Side-chain choices in a minibinder against a DUF4178 protein

The starting design is an 80-residue minibinder with three helices, modelled against the strands and adjoining loops of a DUF4178 domain-containing protein from Chlamydiota.

Starting binder: MMKKRPESFIEIVSLAFKFLRENKGRFDISANLSRETLDELVEGLREYLKQYGVDSEEIARMTLYLALLLVFWGGVSDSN

Target, possibly one domain of the full protein: MPLHQFIFTPGIWIGEGKITFSTSPESIHFYTKWMIDQDMEKHVCHCQQQVEMRGVDENVFNSLTFFDITSTSFMVGLENELMGKVLGKGVLDEKTIAWEYRQGTDFEGFEVYELQDNGDYMLHAEYSSPDQYRTIIDGRIWKKST

Folding the sequences together gives this model.
């Protein structure tokens, strides 16, 4: 069983970081909250992710489902109001949780969460479009105190 | 102009988000992100930005694509 609590056990994780863009020196500071539940009967993890971006009036909400989980791999389903349903494939080891979305559009992305000694994760993600526009996300997440 | 011209790149990205949310029923972004669909979205955003004093295909394309990437990472919500 992997040693990861993030996304695989019930809990609340919060975080912050910066979004940078390939086309601008400006960055967006963000805050994020993950609310993770587990469906023991179906062996899936359900997550709600909220993202608040400073200077952008819109909040962001994602529903994610992590399923077909093994010691080294998983599947992820992302659903939001605009993109609909997007499927991804993940890998994990003792220090890393990572996934990419496998939909066959010109848009693609990946997320990497690296476990730190104190139990926090460092987040690095990149999303790219046709015409080589790219967003780069760097941050840190930690478990909300119980 | 009817509305205040945006003063920063981030403000224009925020307007592109607003455009996408206000028009989400007109576009099937999840299943059909062809170049033709993207061009239609860019034209729509360019027209939308005119009320803010911005009329540039290049700015509309850049900010639309970046807003779509942020939607891909984090989605779009109702602001209520």
């Amino acid at each position: 069983m992997p040693l990861h609590q993030f996304i695989f056990t019930p809990g609340i994780w919060i975080g912050e970081g910066k979004i940078t863009f390939s086309t601008s020196p400006e960055s967006i500071h963000f805050y994020t909250k993950w609310m993770i539940d587990q469906d023991m009967e179906k062996h899936v993890c359900h997550c709600q992710q909220q993202v608040e971006m400073r200077g952008v009036d819109e909040n962001v909400f994602n529903s994610l489902t992590f399923f077909d989980i093994t010691s080294t791999s998983f599947m992820v389903g992302l659903e939001n109001e605009l993109m609909g349903k997007v499927l991804g494939k993940g890998v994990l080891d003792e220090k890393t949780i990572a996934w990419e979305y496998r939909q066959g559009t010109d848009f693609e992305g990946f997320e990497v969460y690296e476990l730190q000694d104190n139990g926090d994760y460092m987040l690095h993600a990149e999303y790219s479009s046709p015409d080589q526009y790219r967003t780069i996300i760097d941050g840190r997440i930690w478990k909300k105190s119980t | 102009m009817m509305k205040k011209r945006p003063e920063s790149f981030i403000e224009i990205v925020s307007l592109a988000f607003k455009f996408l949310r206000e028009n989400k029923g007109r576009f099937d972004i999840s299943a059909n992100l062809s170049r033709e669909t993207l061009d239609e979205l860019v034209e729509g955003l360019r027209e939308y930005l005119k009320q803010y004093g911005v009329d540039s295909e290049e700015i509309a394309r850049m900010t639309l694509y970046l807003a779509l990437l942020l939607v891909f990472w984090g989605g779009v919500s109702d602001s209520n």

Helix 3 of the binder lays L69, L70, F72 and W73 on a largely hydrophobic surface, and the loop after it runs beside target N59 to N62. Helix 1 meets the target loops around E26 and V56, while helix 2 reaches target F107 and D131. All structures and binding outcomes here are computed, and none comes from an experiment. Each design is built on and compared with the baseline, the best design so far.

What happens with R21->Q/R61->P, in helices 1 and 3? Predicted affinity is about the same. Glutamine gives up the salt bridge to target E58, and proline meets target Y133 where arginine only grazed target D131. Helix 1 also loses some contact with target S24 and E26. The pair is not kept.

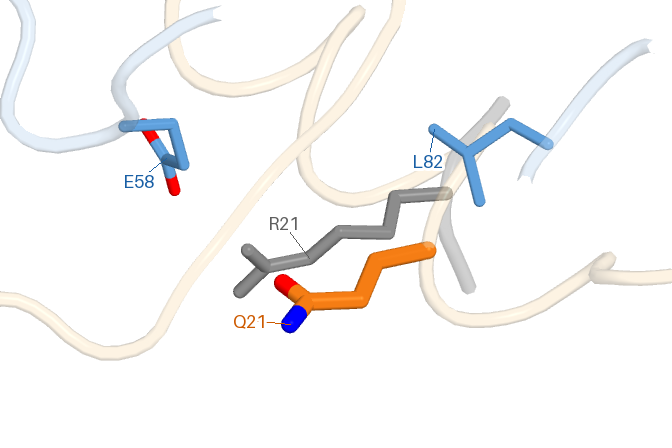
R21->Q near target E58 and L82, with the old side chain gray, the new one orange and target residues blue. Dashes in these pictures mark polar contacts in a single prediction; a bond that most other predictions lack is treated as absent in the text.

Does L38->V in helix 2 make a difference? It is predicted to be neutral. The shorter valine no longer reaches target F107, but binder Y65 picks up contact with that ring, which may compensate.

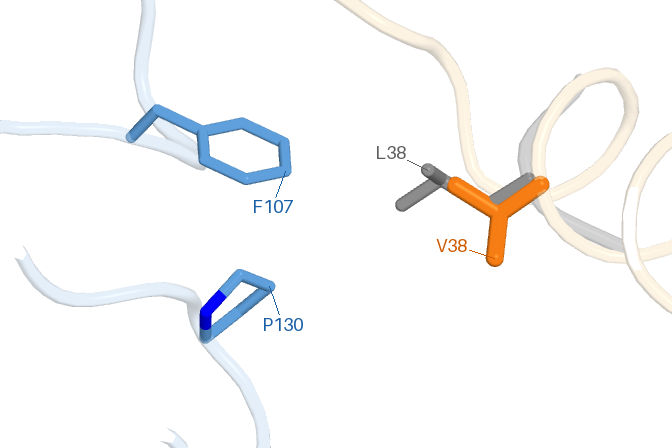
L38->V beside target F107 and P130.

How does F72->W/S77->V, in helix 3 and the following loop, fare? Predicted affinity hardly moves. Tryptophan fills much the same site among target M83, Y101, F107 and Y127. Valine trades serine's hydrogen bonds to target N59 for packing along target N59 to F61. Neither is carried forward.

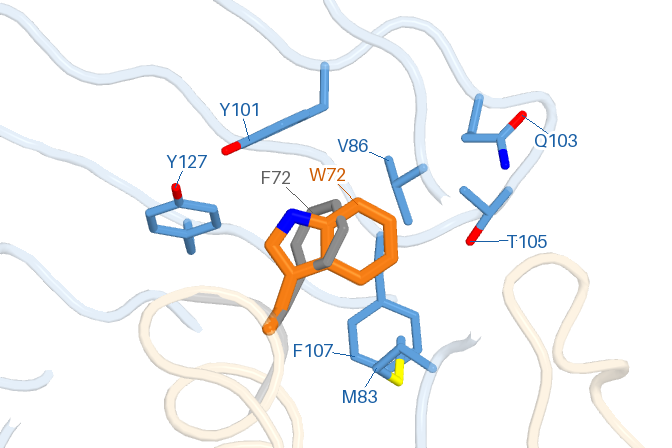
F72->W among target M83, V86, Y101, Q103, F107 and Y127.

What about V76->Q in that loop? The design is expected to bind about as well as the baseline. Valine rests against target L82, whereas the polar glutamine only skims the surface, suggesting that this small hydrophobic contact is dispensable.

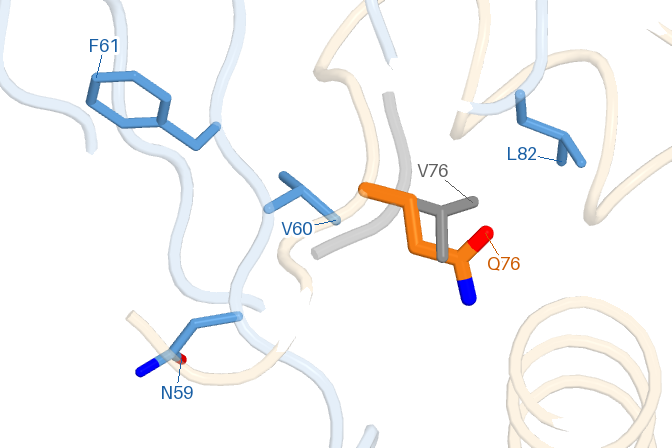
V76->Q near target V60, F61 and L82.

What does L66->H do in helix 3? Predicted affinity increases. Leucine touches only target F21. Histidine keeps that contact, adds target Y133 and forms hydrogen bonds with target T23 and T135. A ring that can both pack and pair with hydroxyl groups seems to suit this partly polar site. This design becomes the baseline.

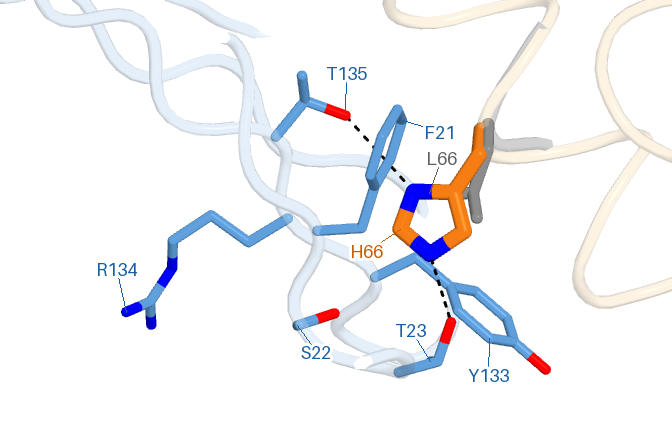
L66->H with target F21, T23, Y133 and T135.

And Y65->H, one position earlier? This design is expected to be a stronger binder. Both rings lie against target P130 and Y133, but the hydrogen bond moves from target D131 to S129. The smaller ring may fit this polar edge more comfortably. H65 joins H66 in the baseline.

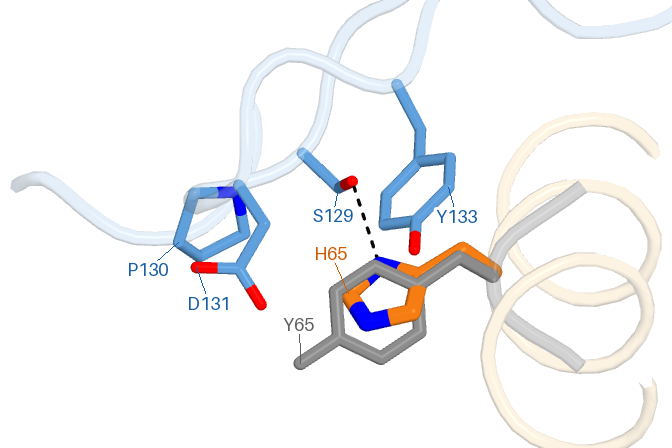
Y65->H with target S129, P130, D131 and Y133.

What follows from G74->A at the end of helix 3? Predicted affinity increases greatly. The new methyl group meets target V51, and the backbone hydrogen bond shifts from target F61 to N62. Binder F72 and V76 gain backbone hydrogen bonds to target N62 and F61, respectively. Alanine probably fills a small gap and may also steady the helix. A74 is carried forward.

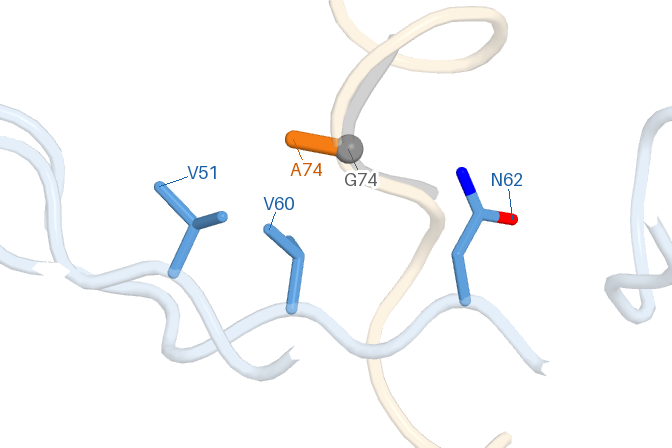
G74->A beside target V51, V60 and N62.

How does helix 3 respond to R61->I/W73->M? The pair is predicted to be strongly deleterious. Either residue at binder position 61 touches target Y133. Methionine, however, loses tryptophan's contacts with target F30 and V51 and its backbone hydrogen bond to target N62, and binder H66, F72 and V76 also lose hydrogen bonds. Removing the broad ring is the likelier cause, though neither substitution is tested alone. The baseline stands.

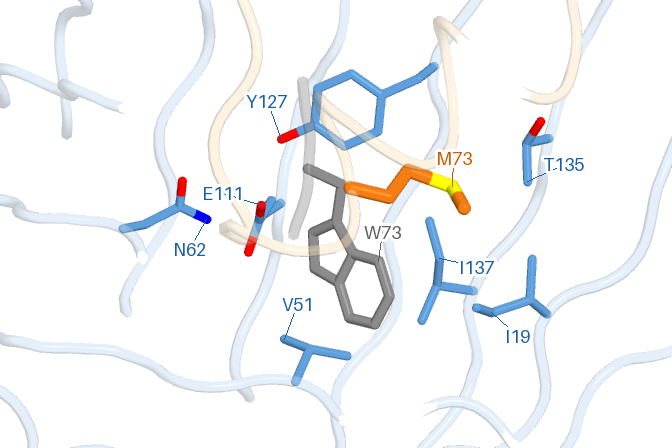
W73->M among target I19, V51, N62, Y127 and I137.

What comes of I29->V/W73->Y, in the loop after helix 1 and in helix 3? The design is expected to be a weaker binder and is set aside. Valine preserves the contact with target L82. Tyrosine keeps the backbone bond to target N62 and reaches the polar target residues Q49 and E111, but leaves target I19, F30 and V51. Polar contacts may be a poor exchange for tryptophan's hydrophobic coverage, although the valine could contribute too.

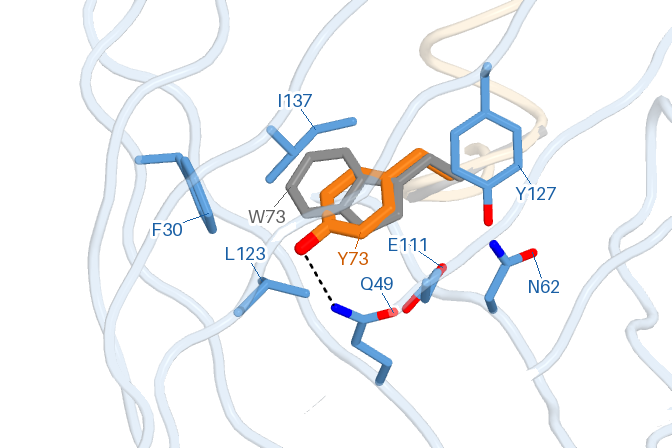
W73->Y among target F30, Q49, N62, E111, Y127 and I137.

Does S8->T, just before helix 1, matter? Predicted affinity is essentially unchanged. Both residues only brush target E26, so the added methyl group appears to have little to engage.

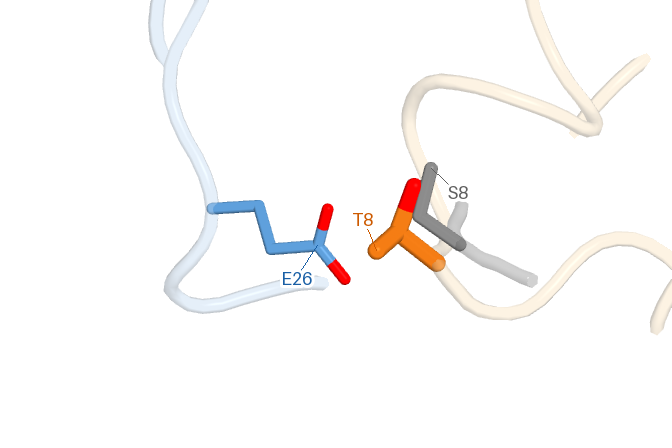
S8->T near target E26.

What is the effect of I10->V in helix 1? It is predicted to be neutral. Valine still contacts target E26, I28 and G55, with a backbone hydrogen bond to E26, so the extra carbon of isoleucine seems unnecessary. The baseline retains I10.

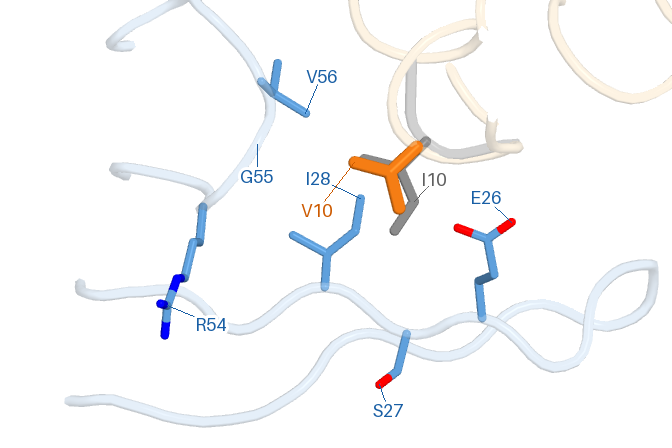
I10->V with target E26, I28 and G55.

How does R35->K/F72->M, in helices 2 and 3, compare? Predicted affinity stays level, and neither is kept. Lysine lacks arginine's salt bridge to target D131. Methionine holds on to target M83, Y101, F107 and Y127 while losing V86 and E108. Together with the earlier tryptophan, this suggests that binder position 72 accepts several large hydrophobic side chains.

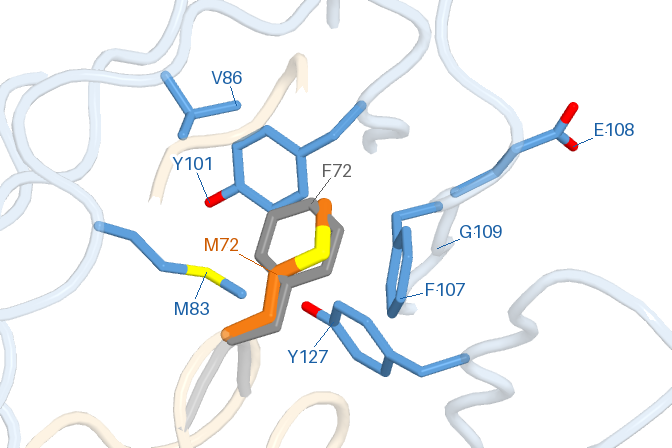
F72->M among target M83, V86, Y101, F107 and Y127.

What does S14->F bring to helix 1? Predicted affinity decreases, so serine stays. Serine sits against target V56, and phenylalanine extends to target I28 and G55 as well. Meanwhile, binder F9 loses packing with target E26, and binder H66 with target T23. The bulky ring may gain its contacts by unseating other parts of the binder.

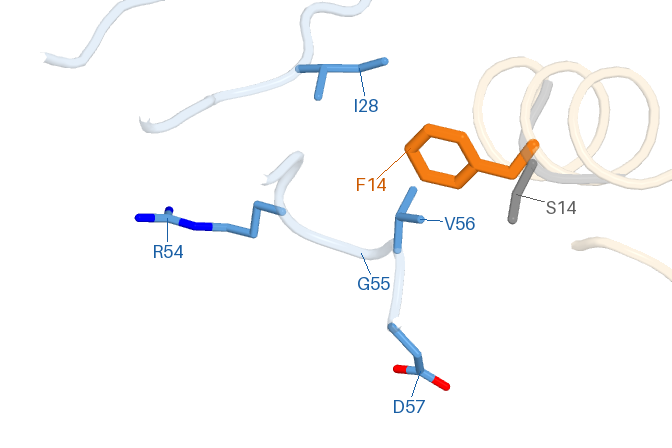
S14->F beside target I28, G55 and V56.

And R21->V, further along helix 1? The substitution is predicted to be neutral and is not adopted. Valine makes no lasting target contact, and the salt bridge to target E58 disappears. As the earlier glutamine also suggests, this charge pair seems to add little, perhaps because water competes for it.

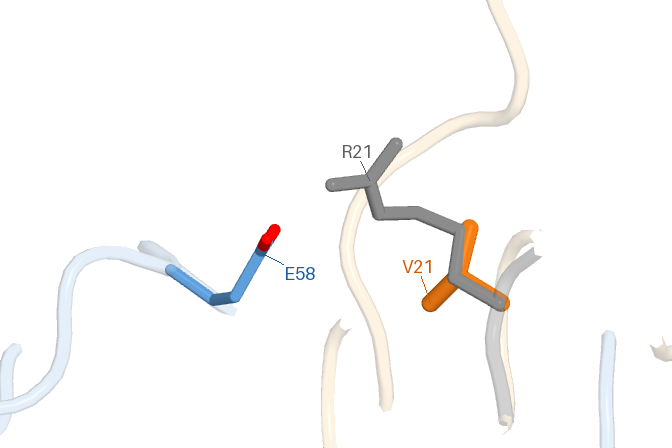
R21->V near target E58.

What happens with G75->A, just past helix 3? The design is expected to be a much weaker binder. Glycine makes only glancing contacts, whereas alanine presses against target N62 and N80 and forms backbone hydrogen bonds with target F61 and N62. However, binder F72 and V76 lose the hydrogen bonds that arrived with A74. The methyl group probably forces the backbone into a less favorable path, and glycine is retained.

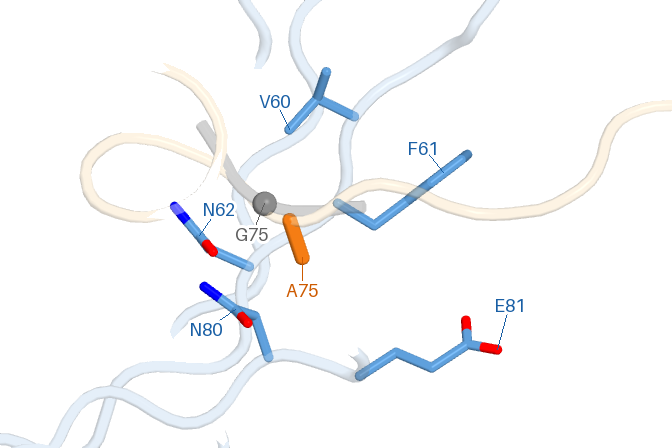
G75->A beside target F61, N62 and N80.

How does F17->M/V76->L, in helix 1 and the terminal loop, turn out? The pair is predicted to be beneficial and enters the baseline. Methionine keeps target M53 but loses V56. Leucine leaves target N80, E81 and L82 for E58 and gives up the backbone bond to target F61. Elsewhere, binder N32 meets target T105, binder A74 meets target V60, and binder S77 gains a backbone bond with target N59. These mixed changes do not clearly explain the gain, and neither substitution can be credited alone.

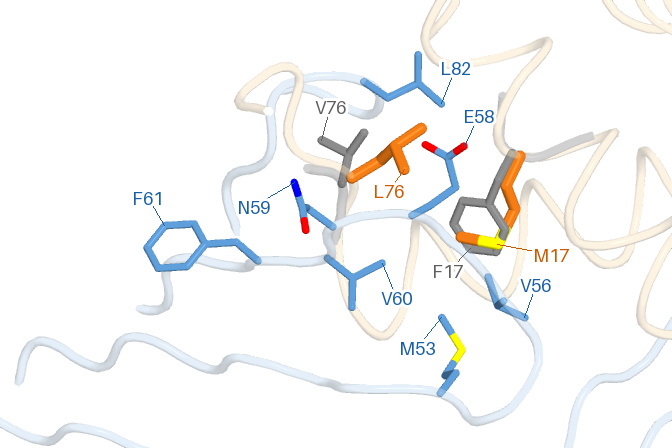
F17->M and V76->L with target M53, V56, E58, F61 and L82.

What does L70->G do within helix 3? Predicted affinity decreases sharply, and leucine stays. Leucine covers target I19, F21 and M53, while glycine scarcely reaches M53, and binder M17 loses its contact there too. Glycine likely leaves a hydrophobic cavity and may also loosen the helix.

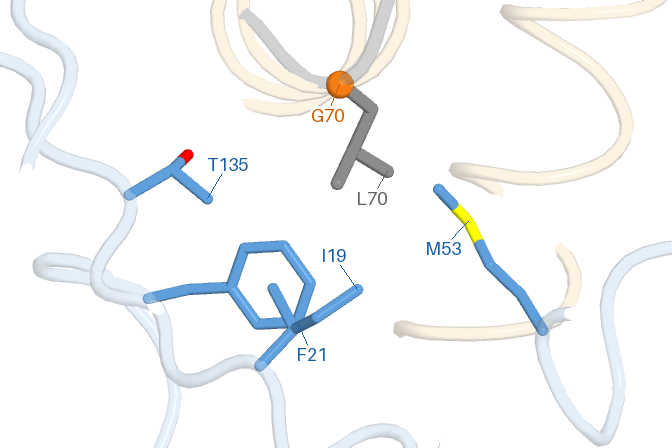
L70->G with target I19, F21, M53 and T135.

The best design overall carries F17->M/Y65->H/L66->H/G74->A/V76->L and is expected to be a much stronger binder than the starting design. Its interface is predicted with confidence.

Final binder: MMKKRPESFIEIVSLAMKFLRENKGRFDISANLSRETLDELVEGLREYLKQYGVDSEEIARMTLHHALLLVFWAGLSDSN

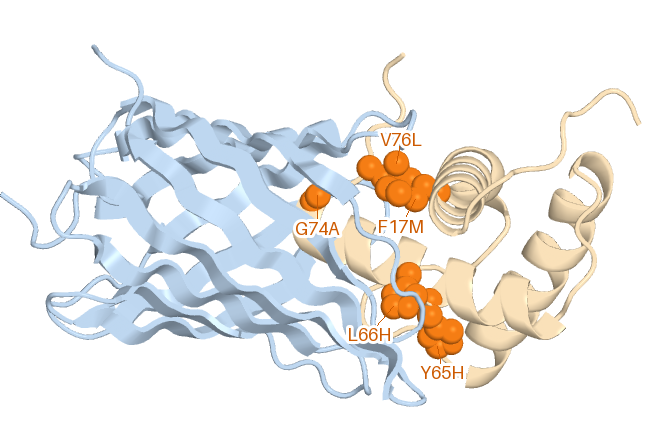
The final complex, with the target pale blue, the binder pale orange and side chains that differ from the start as orange spheres.

Against this target, the predictions favor an interface carried by helix 3. Its hydrophobic center calls for leucine at binder position 70, over target I19, F21 and M53, and probably tryptophan at 73, reaching target F30 and V51. Binder position 72 appears content with various large hydrophobic residues. At the polar edge, histidines at binder positions 65 and 66 are favored, with hydrogen bonds to target S129, T23 and T135. Where the helix ends, the preference is alanine at 74 followed by glycine at 75, and binder M17 and L76 are favored as a pair.

The predictions argue against stripping the side chain from binder position 70, shrinking the one at 73, adding even a methyl group at 75 or placing a bulky ring at 14. Binder positions 8, 10 and 38 tolerate conservative changes, and the salt bridges from binder R21 and R35 seem optional. Added contacts are best judged alongside what the rest of the binder gives up to make them.